How can a nanobody grip a surface where greasy side chains on strands lie beside loops rich in hydroxyl groups and histidines? Burying hydrocarbon is generally favorable, but a polar group stripped of water needs a new partner. The target here is a Rieske domain-containing protein from an unclassified Meiothermus.

Target sequence: MKRRLLLKGLLGLWAGPGAAQQPRVRVAAVSQFPEVGSYVNFSYLNRPATVIRVAKPPHITPQYLQAGPDVYLSGYLRECPHNGCEVRFHPSASTLLVCYCHGSLFRRADGRLEAGVAGEDLPGLRLELEGEDVVVVGLANPA

Starting nanobody: QVQLQESGGGLVQPGGSLRLSCAASGTISSDSVMGWYRQAPGKERELVASIIGPDLRIYAESVEGRFTISRDNVKNTLYLQMNSLKPEDTAMYYCRDFDTESWGQGTQVTVSS

In silico complex, binder last:
Amino acid sequence: MKRRLLLKGLLGLWAGPGAAQQPRVRVAAVSQFPEVGSYVNFSYLNRPATVIRVAKPPHITPQYLQAGPDVYLSGYLRECPHNGCEVRFHPSASTLLVCYCHGSLFRRADGRLEAGVAGEDLPGLRLELEGEDVVVVGLANPA
Amino acid sequence: QVQLQESGGGLVQPGGSLRLSCAASGTISSDSVMGWYRQAPGKERELVASIIGPDLRIYAESVEGRFTISRDNVKNTLYLQMNSLKPEDTAMYYCRDFDTESWGQGTQVTVSS
């Protein structure tokens, strides 16, 4: 006689029909990122998102899209992992993204939690270059 | 290039107050991002309070209502006023300038009954 074990984790591991597909969304032309600190805000999966031109990283990893000789891009969902509050750009926080709900601070350069109660880094985006266009192709850091 | 020096720590009884200072060697802009962190023995360093530009101040839940961050751009000094201190506030306190990623040396706060 088979025992049925209902594990919440097992149900959470089964990807439903919508969860297995991640749409491709055109963000902007590379020319819309003329300097380090340039960014484009958009929606991905009906969630706030951004792509930022960052300084050359100390190590080139799949997190970054190199879209030109000195052009490095990184993308994030702008949702605080703590409670889903929108994470925003602030003029006085030129190297950070700021969650106004409880004060979590995230690095623009790599999305890492710099400070605050979030407990996790910002969810990353997977980027590709299609011709001269930056395209989001999925989430980089699954929950 | 900003060098930071914390001071004002010490031994205090529960319910007491301390004011920490962080002197900067360079000019602190009213538009900069700075903060106070703390690290208790065996724990990771955690953000306690941050000041973002002239008006935005953000606090950890554990200190909200008891601690106040401020800065004096004439004196190039960041402050942390700590009131109603509890034993769980015992830690080494550090000042940070987020724009230069500079840290201070730390100042010890000990709250003991």

All structures and binding changes below are computed, not measured. Numbering is sequential along each chain, not by an antibody scheme, and CDR1, CDR2 and CDR3 are the binder's variable loops. Each mutant is made from and compared with the parent, the best design so far.

Problem: Give a verdict on I58S: tighter, looser, or the same predicted binding?

Solution: About the same. A small hydroxyl replaces a branched hydrocarbon in CDR2, but neither design can be placed reliably on the target, so contacts cannot be compared. The parent stays.

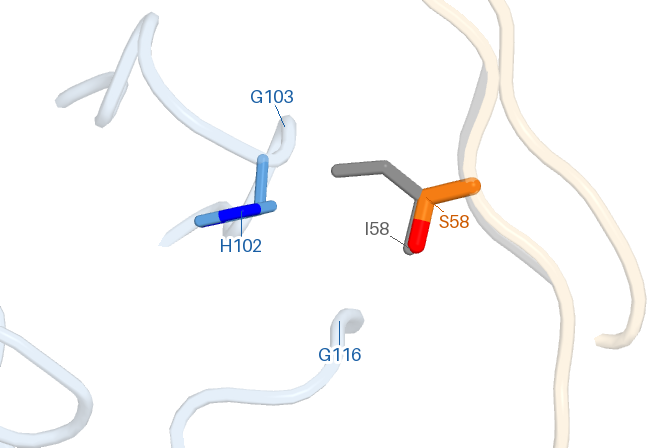
I58S near target H102, G103 and G116, with the old binder laid onto the new pose; old side chains are gray, new ones orange and target residues blue. Throughout, dashed lines are the polar contacts of just the one model drawn; the text goes by what most predictions agree on, which may be fewer bonds.

Problem: If P54Y were made, would binding to the target suffer?

Solution: No, it is predicted to improve. The binder now has a defined placement, yet its new CDR2 tyrosine makes no lasting contact. Removing proline's backbone constraint may help the loop settle. P54Y is carried forward.

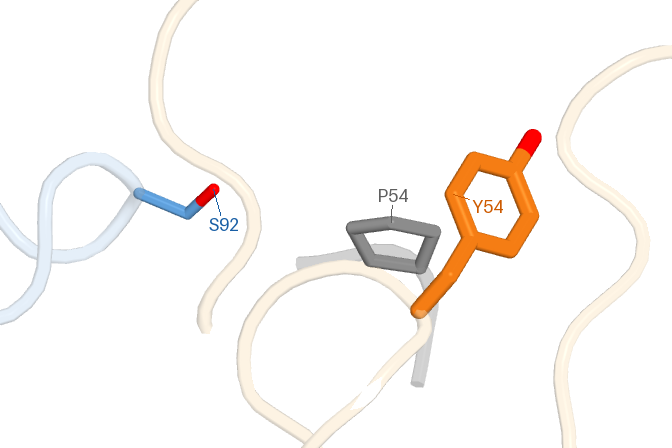
P54Y with target S92.

Problem: Will the target be bound less tightly after V33I?

Solution: Yes, far less tightly in the model. The CDR1 valine rests against target A93 and L96, whereas with isoleucine the binder's placement becomes uncertain. The extra carbon may fit poorly in this particular parent, which is retained.

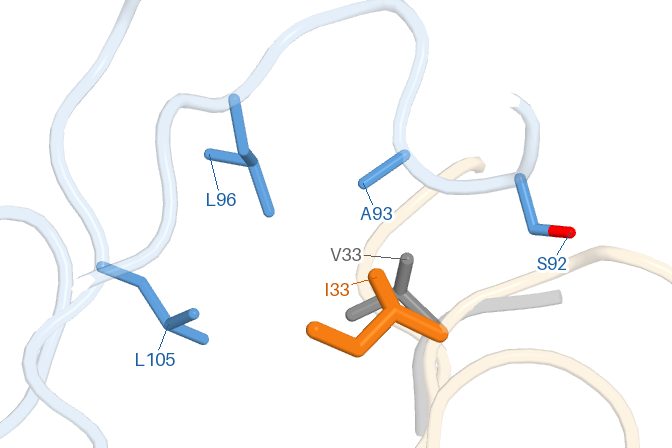
V33I with target S92, A93, L96 and L105.

Problem: Does I58V reduce the binder's affinity for the target?

Solution: Yes, predicted affinity decreases. The CDR2 isoleucine lies against target H102 and G103, and shortening it leaves no dependable binding arrangement, perhaps because valine covers that patch less well. The substitution is dropped.

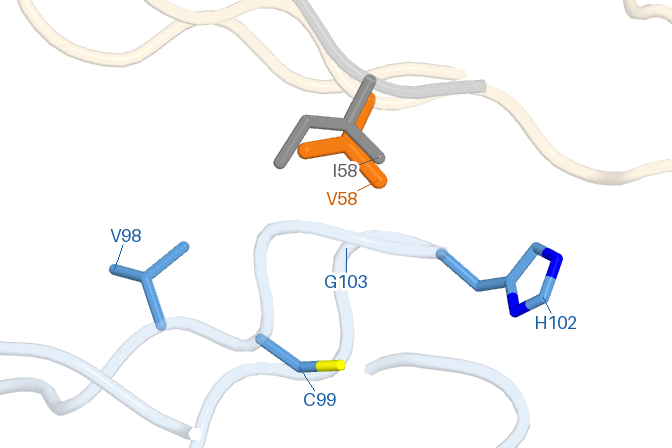
I58V laid onto the earlier design's pose, with target V98, C99, H102 and G103.

Problem: What is the verdict on I58F: tighter, looser, or the same?

Solution: Much tighter, by prediction. Phenylalanine keeps the contacts with target H102 and G103 and extends to V98 and Y100, although binder L47 leaves target A115. The broad ring probably suits the backbone that a glycine leaves exposed. This mutant becomes the parent.

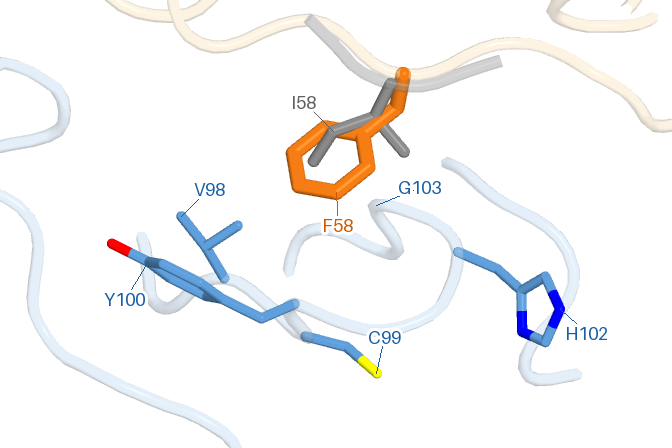
I58F with target V98, C99, Y100, H102 and G103.

Problem: Would binding suffer with V33I+G53D+E101Q?

Solution: No, computed binding improves. In CDR1, I33 adds target H90 and L105 to valine's contacts. In CDR2, where glycine only grazed target S92, D53 hydrogen-bonds to target H90 and Y100. In CDR3, Q101 brushes target R107 and E114, where glutamate had no stable partner.

Nearby, binder D31 engages target H90, and binder I52 takes over target Y100 from binder F58. All three substitutions are kept, and none can be credited alone. V33I, harmful by itself earlier, evidently fits within a better design in this setting.

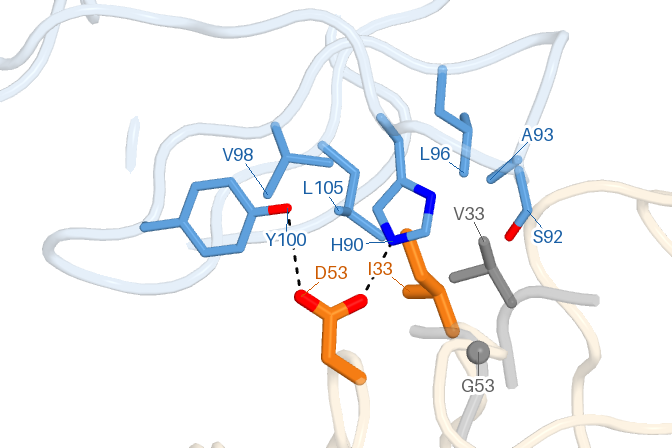
V33I+G53D with target H90, S92, A93, L96, Y100 and L105.

Problem: Is the target held less tightly after D99V?

Solution: Yes, the modelled hold is weaker. In CDR3, D99 hydrogen-bonds to the backbone of target S94 and T95 and to the T95 hydroxyl. Valine has no polar side-chain atoms and merely leans on target S92 and A93, which likely explains the loss. Aspartate stays.

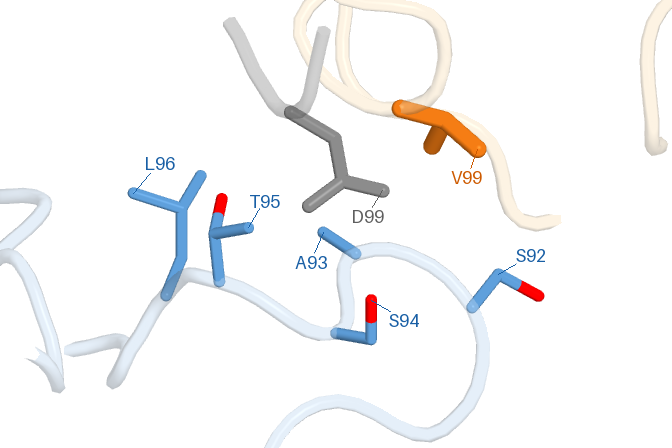
D99V with target S92, A93, S94, T95 and L96.

Problem: Does L56D lower affinity?

Solution: Yes, predicted affinity falls sharply. The CDR2 leucine sits against target Y100, and the mutant cannot be positioned with confidence. A carboxylate, costly to pull out of water, is presumably a poor partner for that ring. Leucine is retained.

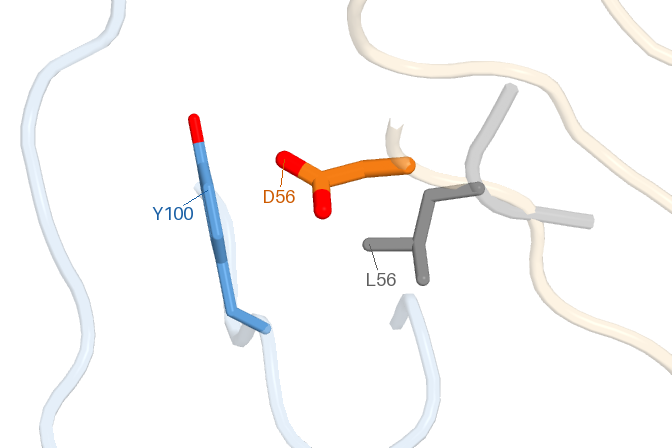
L56D with target Y100.

Problem: Give a verdict on D31L: tighter, looser, or unchanged?

Solution: Tighter, in the model. The CDR1 aspartate hydrogen-bonds to target S92 and, through its backbone, to target H90, while leucine has no persistent contact. Binder S32 now bonds to target S92, but binder D53 loses target Y100, and binder I52 loses target V98 and G103. These contacts do not readily explain the gain. D31L joins the parent.

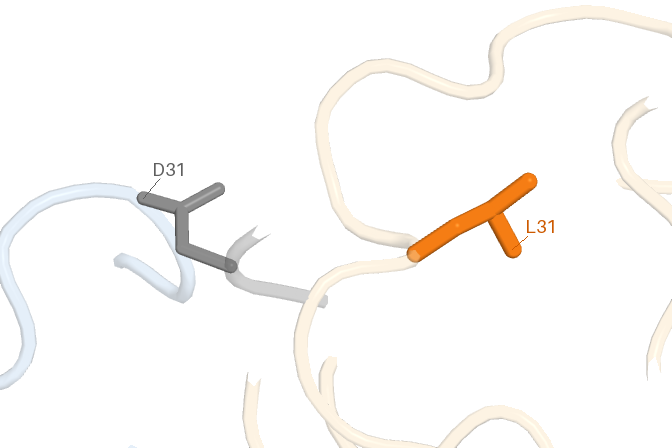
D31L, with the old binder laid onto the new pose and no target residue near enough to draw.

Problem: If S29G+S32G+I52L were made, would binding suffer?

Solution: Yes, it is predicted to suffer badly. In CDR1, S29 loses a glancing contact with target S92, and binder S32 loses its hydrogen bond there. In CDR2, L52 meets target Y100 as isoleucine did, and binder D53 regains that tyrosine. The glycines may make CDR1 too flexible, though the effects cannot be separated. The parent stands.

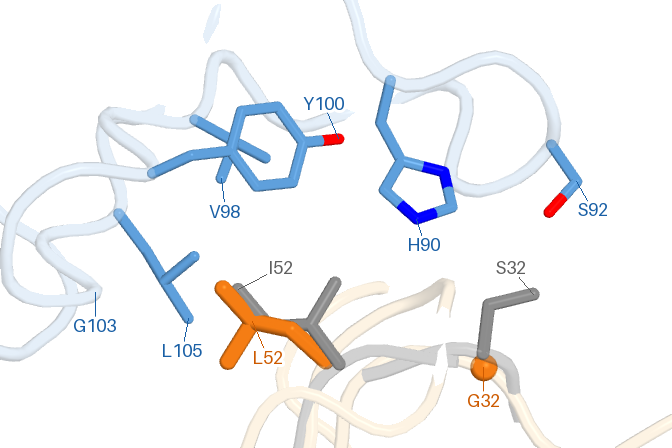
S32G+I52L with target H90, S92, V98, Y100, G103 and L105.

Problem: Will the target be bound less tightly after Q101E?

Solution: No, about equally tightly, by prediction. Both CDR3 side chains lie against target R107. Glutamate adds a salt bridge to it but also approaches the negative charge of target E114, so attraction and repulsion may cancel. Glutamine stays.

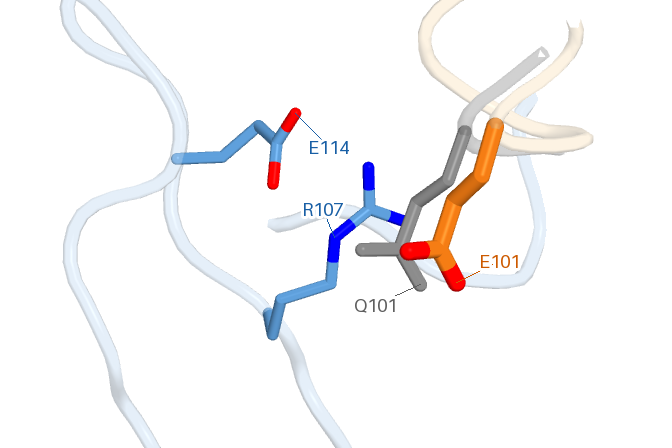
Q101E with target R107 and E114.

Problem: Does S32G+I33V+F58L reduce affinity?

Solution: Yes, computed affinity decreases. Binder G32 loses the bond to target S92 and only skims H90. Binder V33 trades target A93 for L96, and binder L58 still meets target H102 and G103, while binder I52 gains contacts. The missing bond or the smaller side chains could be responsible. None of the substitutions is kept.

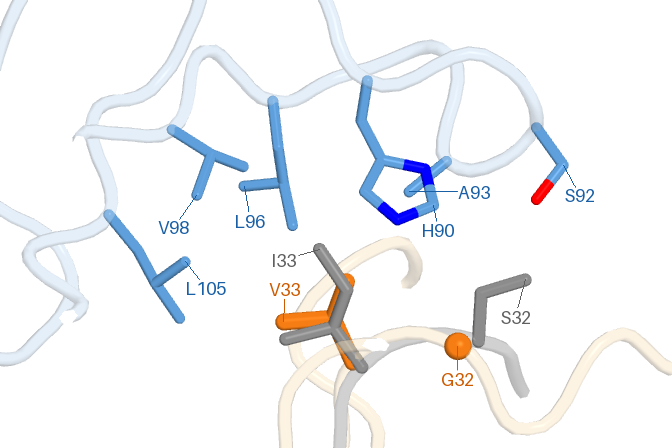
S32G+I33V with target H90, S92, A93, L96, V98 and L105.

Problem: How does I52T+L56F+F98I leave binding: tighter, looser, or the same?

Solution: Far looser, in the model. Both CDR2 positions let go of target Y100: threonine just grazes target L105, and phenylalanine moves to target C101, H102 and G103, where binder F58 loses its hold. In CDR3, I98 keeps target L105 and E114 but exchanges A115 for L96. The rearranged packing seems less suitable, with no single substitution to blame. The parent is unchanged.

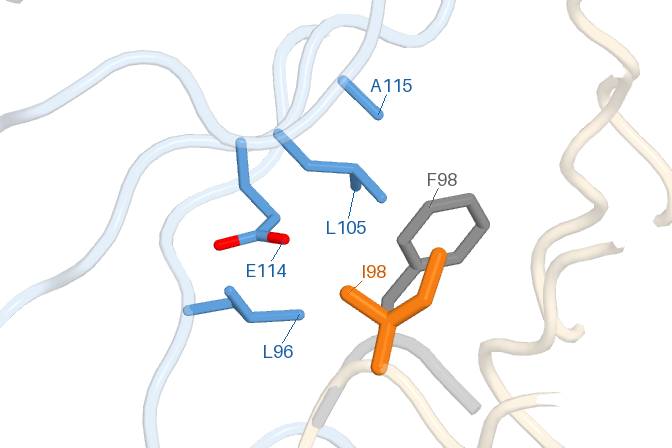
F98I with target L96, L105, E114 and A115.

Problem: Would binding suffer with S32Q?

Solution: No, it is expected to hold roughly steady. Glutamine preserves the CDR1 hydrogen bond to target S92 and also touches target H90, with no evident benefit. The bond may matter more than side-chain length. Serine stays.

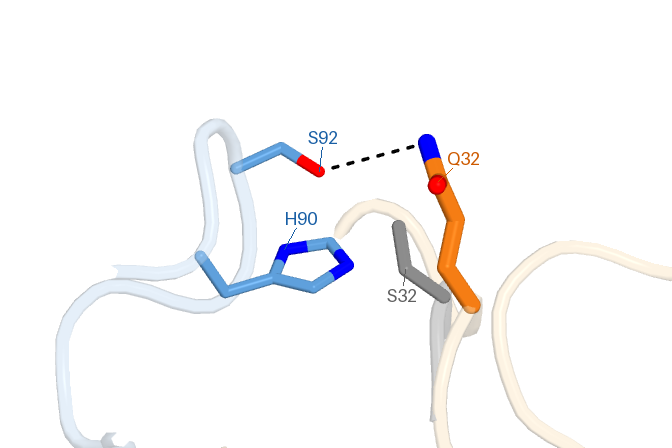
S32Q with target H90 and S92.

Problem: Is the target bound less tightly after F98W?

Solution: Yes, much less tightly, by prediction. Tryptophan keeps the CDR3 phenylalanine's contacts with target L105, E114 and A115, adds L96 and hydrogen-bonds to E114. However, neighboring binder D99 loses its bonds to the backbone of target S94 and T95. The bulkier ring appears to gain contacts by dislodging a more valuable anchor. Phenylalanine is retained.

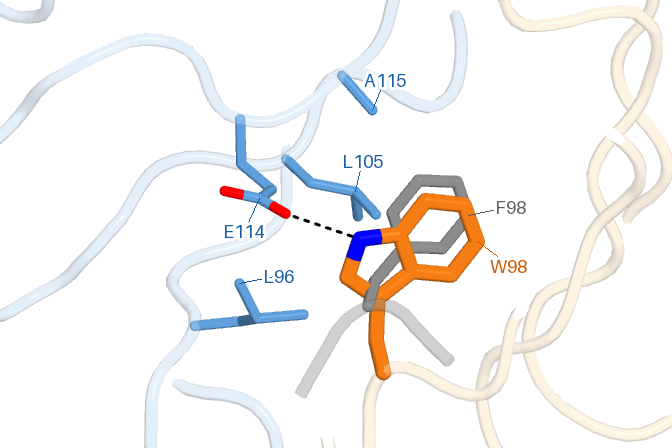
F98W with target L96, L105, E114 and A115.

Problem: Does D99E reduce the binder's affinity?

Solution: Yes, predicted affinity drops. Glutamate keeps the charge and the bonds to target S94 and T95, even adding one to the S94 hydroxyl, so the contacts do not explain the result. A longer side chain may cost more to hold still. The parent keeps aspartate.

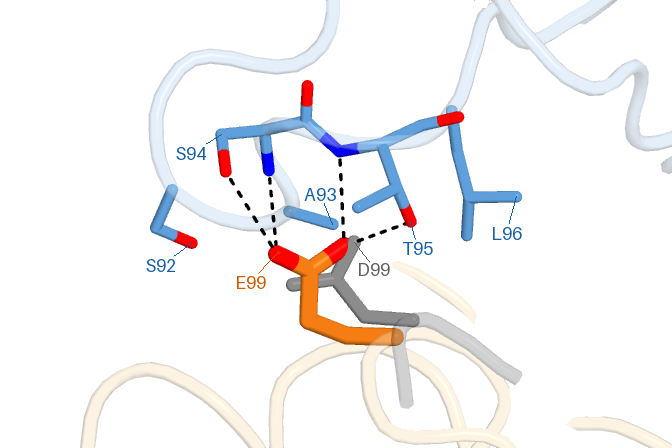
D99E with target S92, A93, S94, T95 and L96.

Problem: Give a verdict on I33Y+D53Y+F98T: tighter, looser, or the same?

Solution: Far looser, as computed, with no trustworthy placement. In the parent, I33 and D53 both engage target H90, and binder F98 covers target L105, E114 and A115. Tyrosines may crowd CDR1 and CDR2 while threonine leaves a gap at CDR3, but their separate effects are unknown. The mutant is set aside.

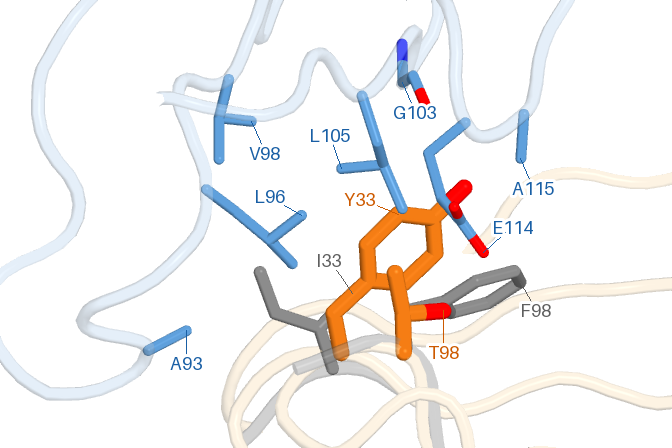
I33Y+F98T laid onto the earlier design's pose, with target A93, L96, V98, L105, E114 and A115.

Problem: If D99T were made, would binding suffer?

Solution: Yes, severely, in the model. Threonine retains only the contact with target A93, losing the CDR3 bonds to target S94 and T95. The backbone of binder L31 gains bonds to target H90 and S92, while binder S32 loses its own. A short neutral side chain apparently cannot stand in for the carboxylate. The parent stays.

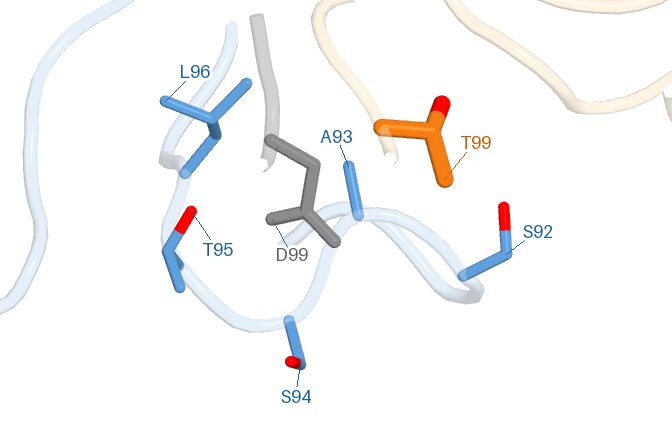
D99T with target S92, A93, S94, T95 and L96.

The best design overall carries D31L+V33I+G53D+P54Y+I58F+E101Q. It is predicted to bind far better than the start, with a confidently modelled interface.

Final sequence: QVQLQESGGGLVQPGGSLRLSCAASGTISSLSIMGWYRQAPGKERELVASIIDYDLRFYAESVEGRFTISRDNVKNTLYLQMNSLKPEDTAMYYCRDFDTQSWGQGTQVTVSS

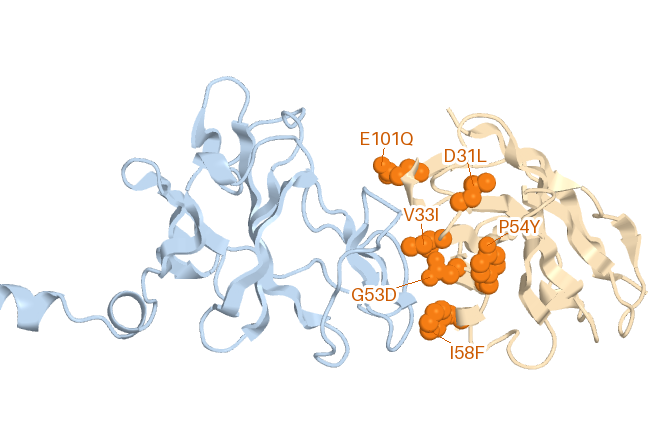
The whole final complex, with the target pale blue, the binder pale orange and side chains that differ from the start as orange spheres.

For this target, the predictions favor well-sized hydrophobic side chains beside precise polar anchors. In CDR3, they favor aspartate at 99 for the target's S94 and T95 loop, and phenylalanine at 98 over target L105, E114 and A115. Binder R96 forms a salt bridge with target E114, though no mutant tests it, and binder position 101 accepts glutamine or glutamate.

In CDR2, they favor phenylalanine at 58 against target H102 and G103, and aliphatic residues at 52 and 56 against target Y100. Binder D53 bonds to target H90, and binder I33 fits against target H90, A93 and L105, though these two are supported only as part of a combination. Binder position 32 suits a hydrogen-bonding partner for target S92, either serine or glutamine. Binder Y54 and L31 seem to help indirectly.

The predictions argue against aspartate at binder position 56, tryptophan at 98, any tested replacement at 99, and combinations that put glycine into CDR1. Extra contacts alone are a poor guide, especially when they disturb the anchor at binder D99.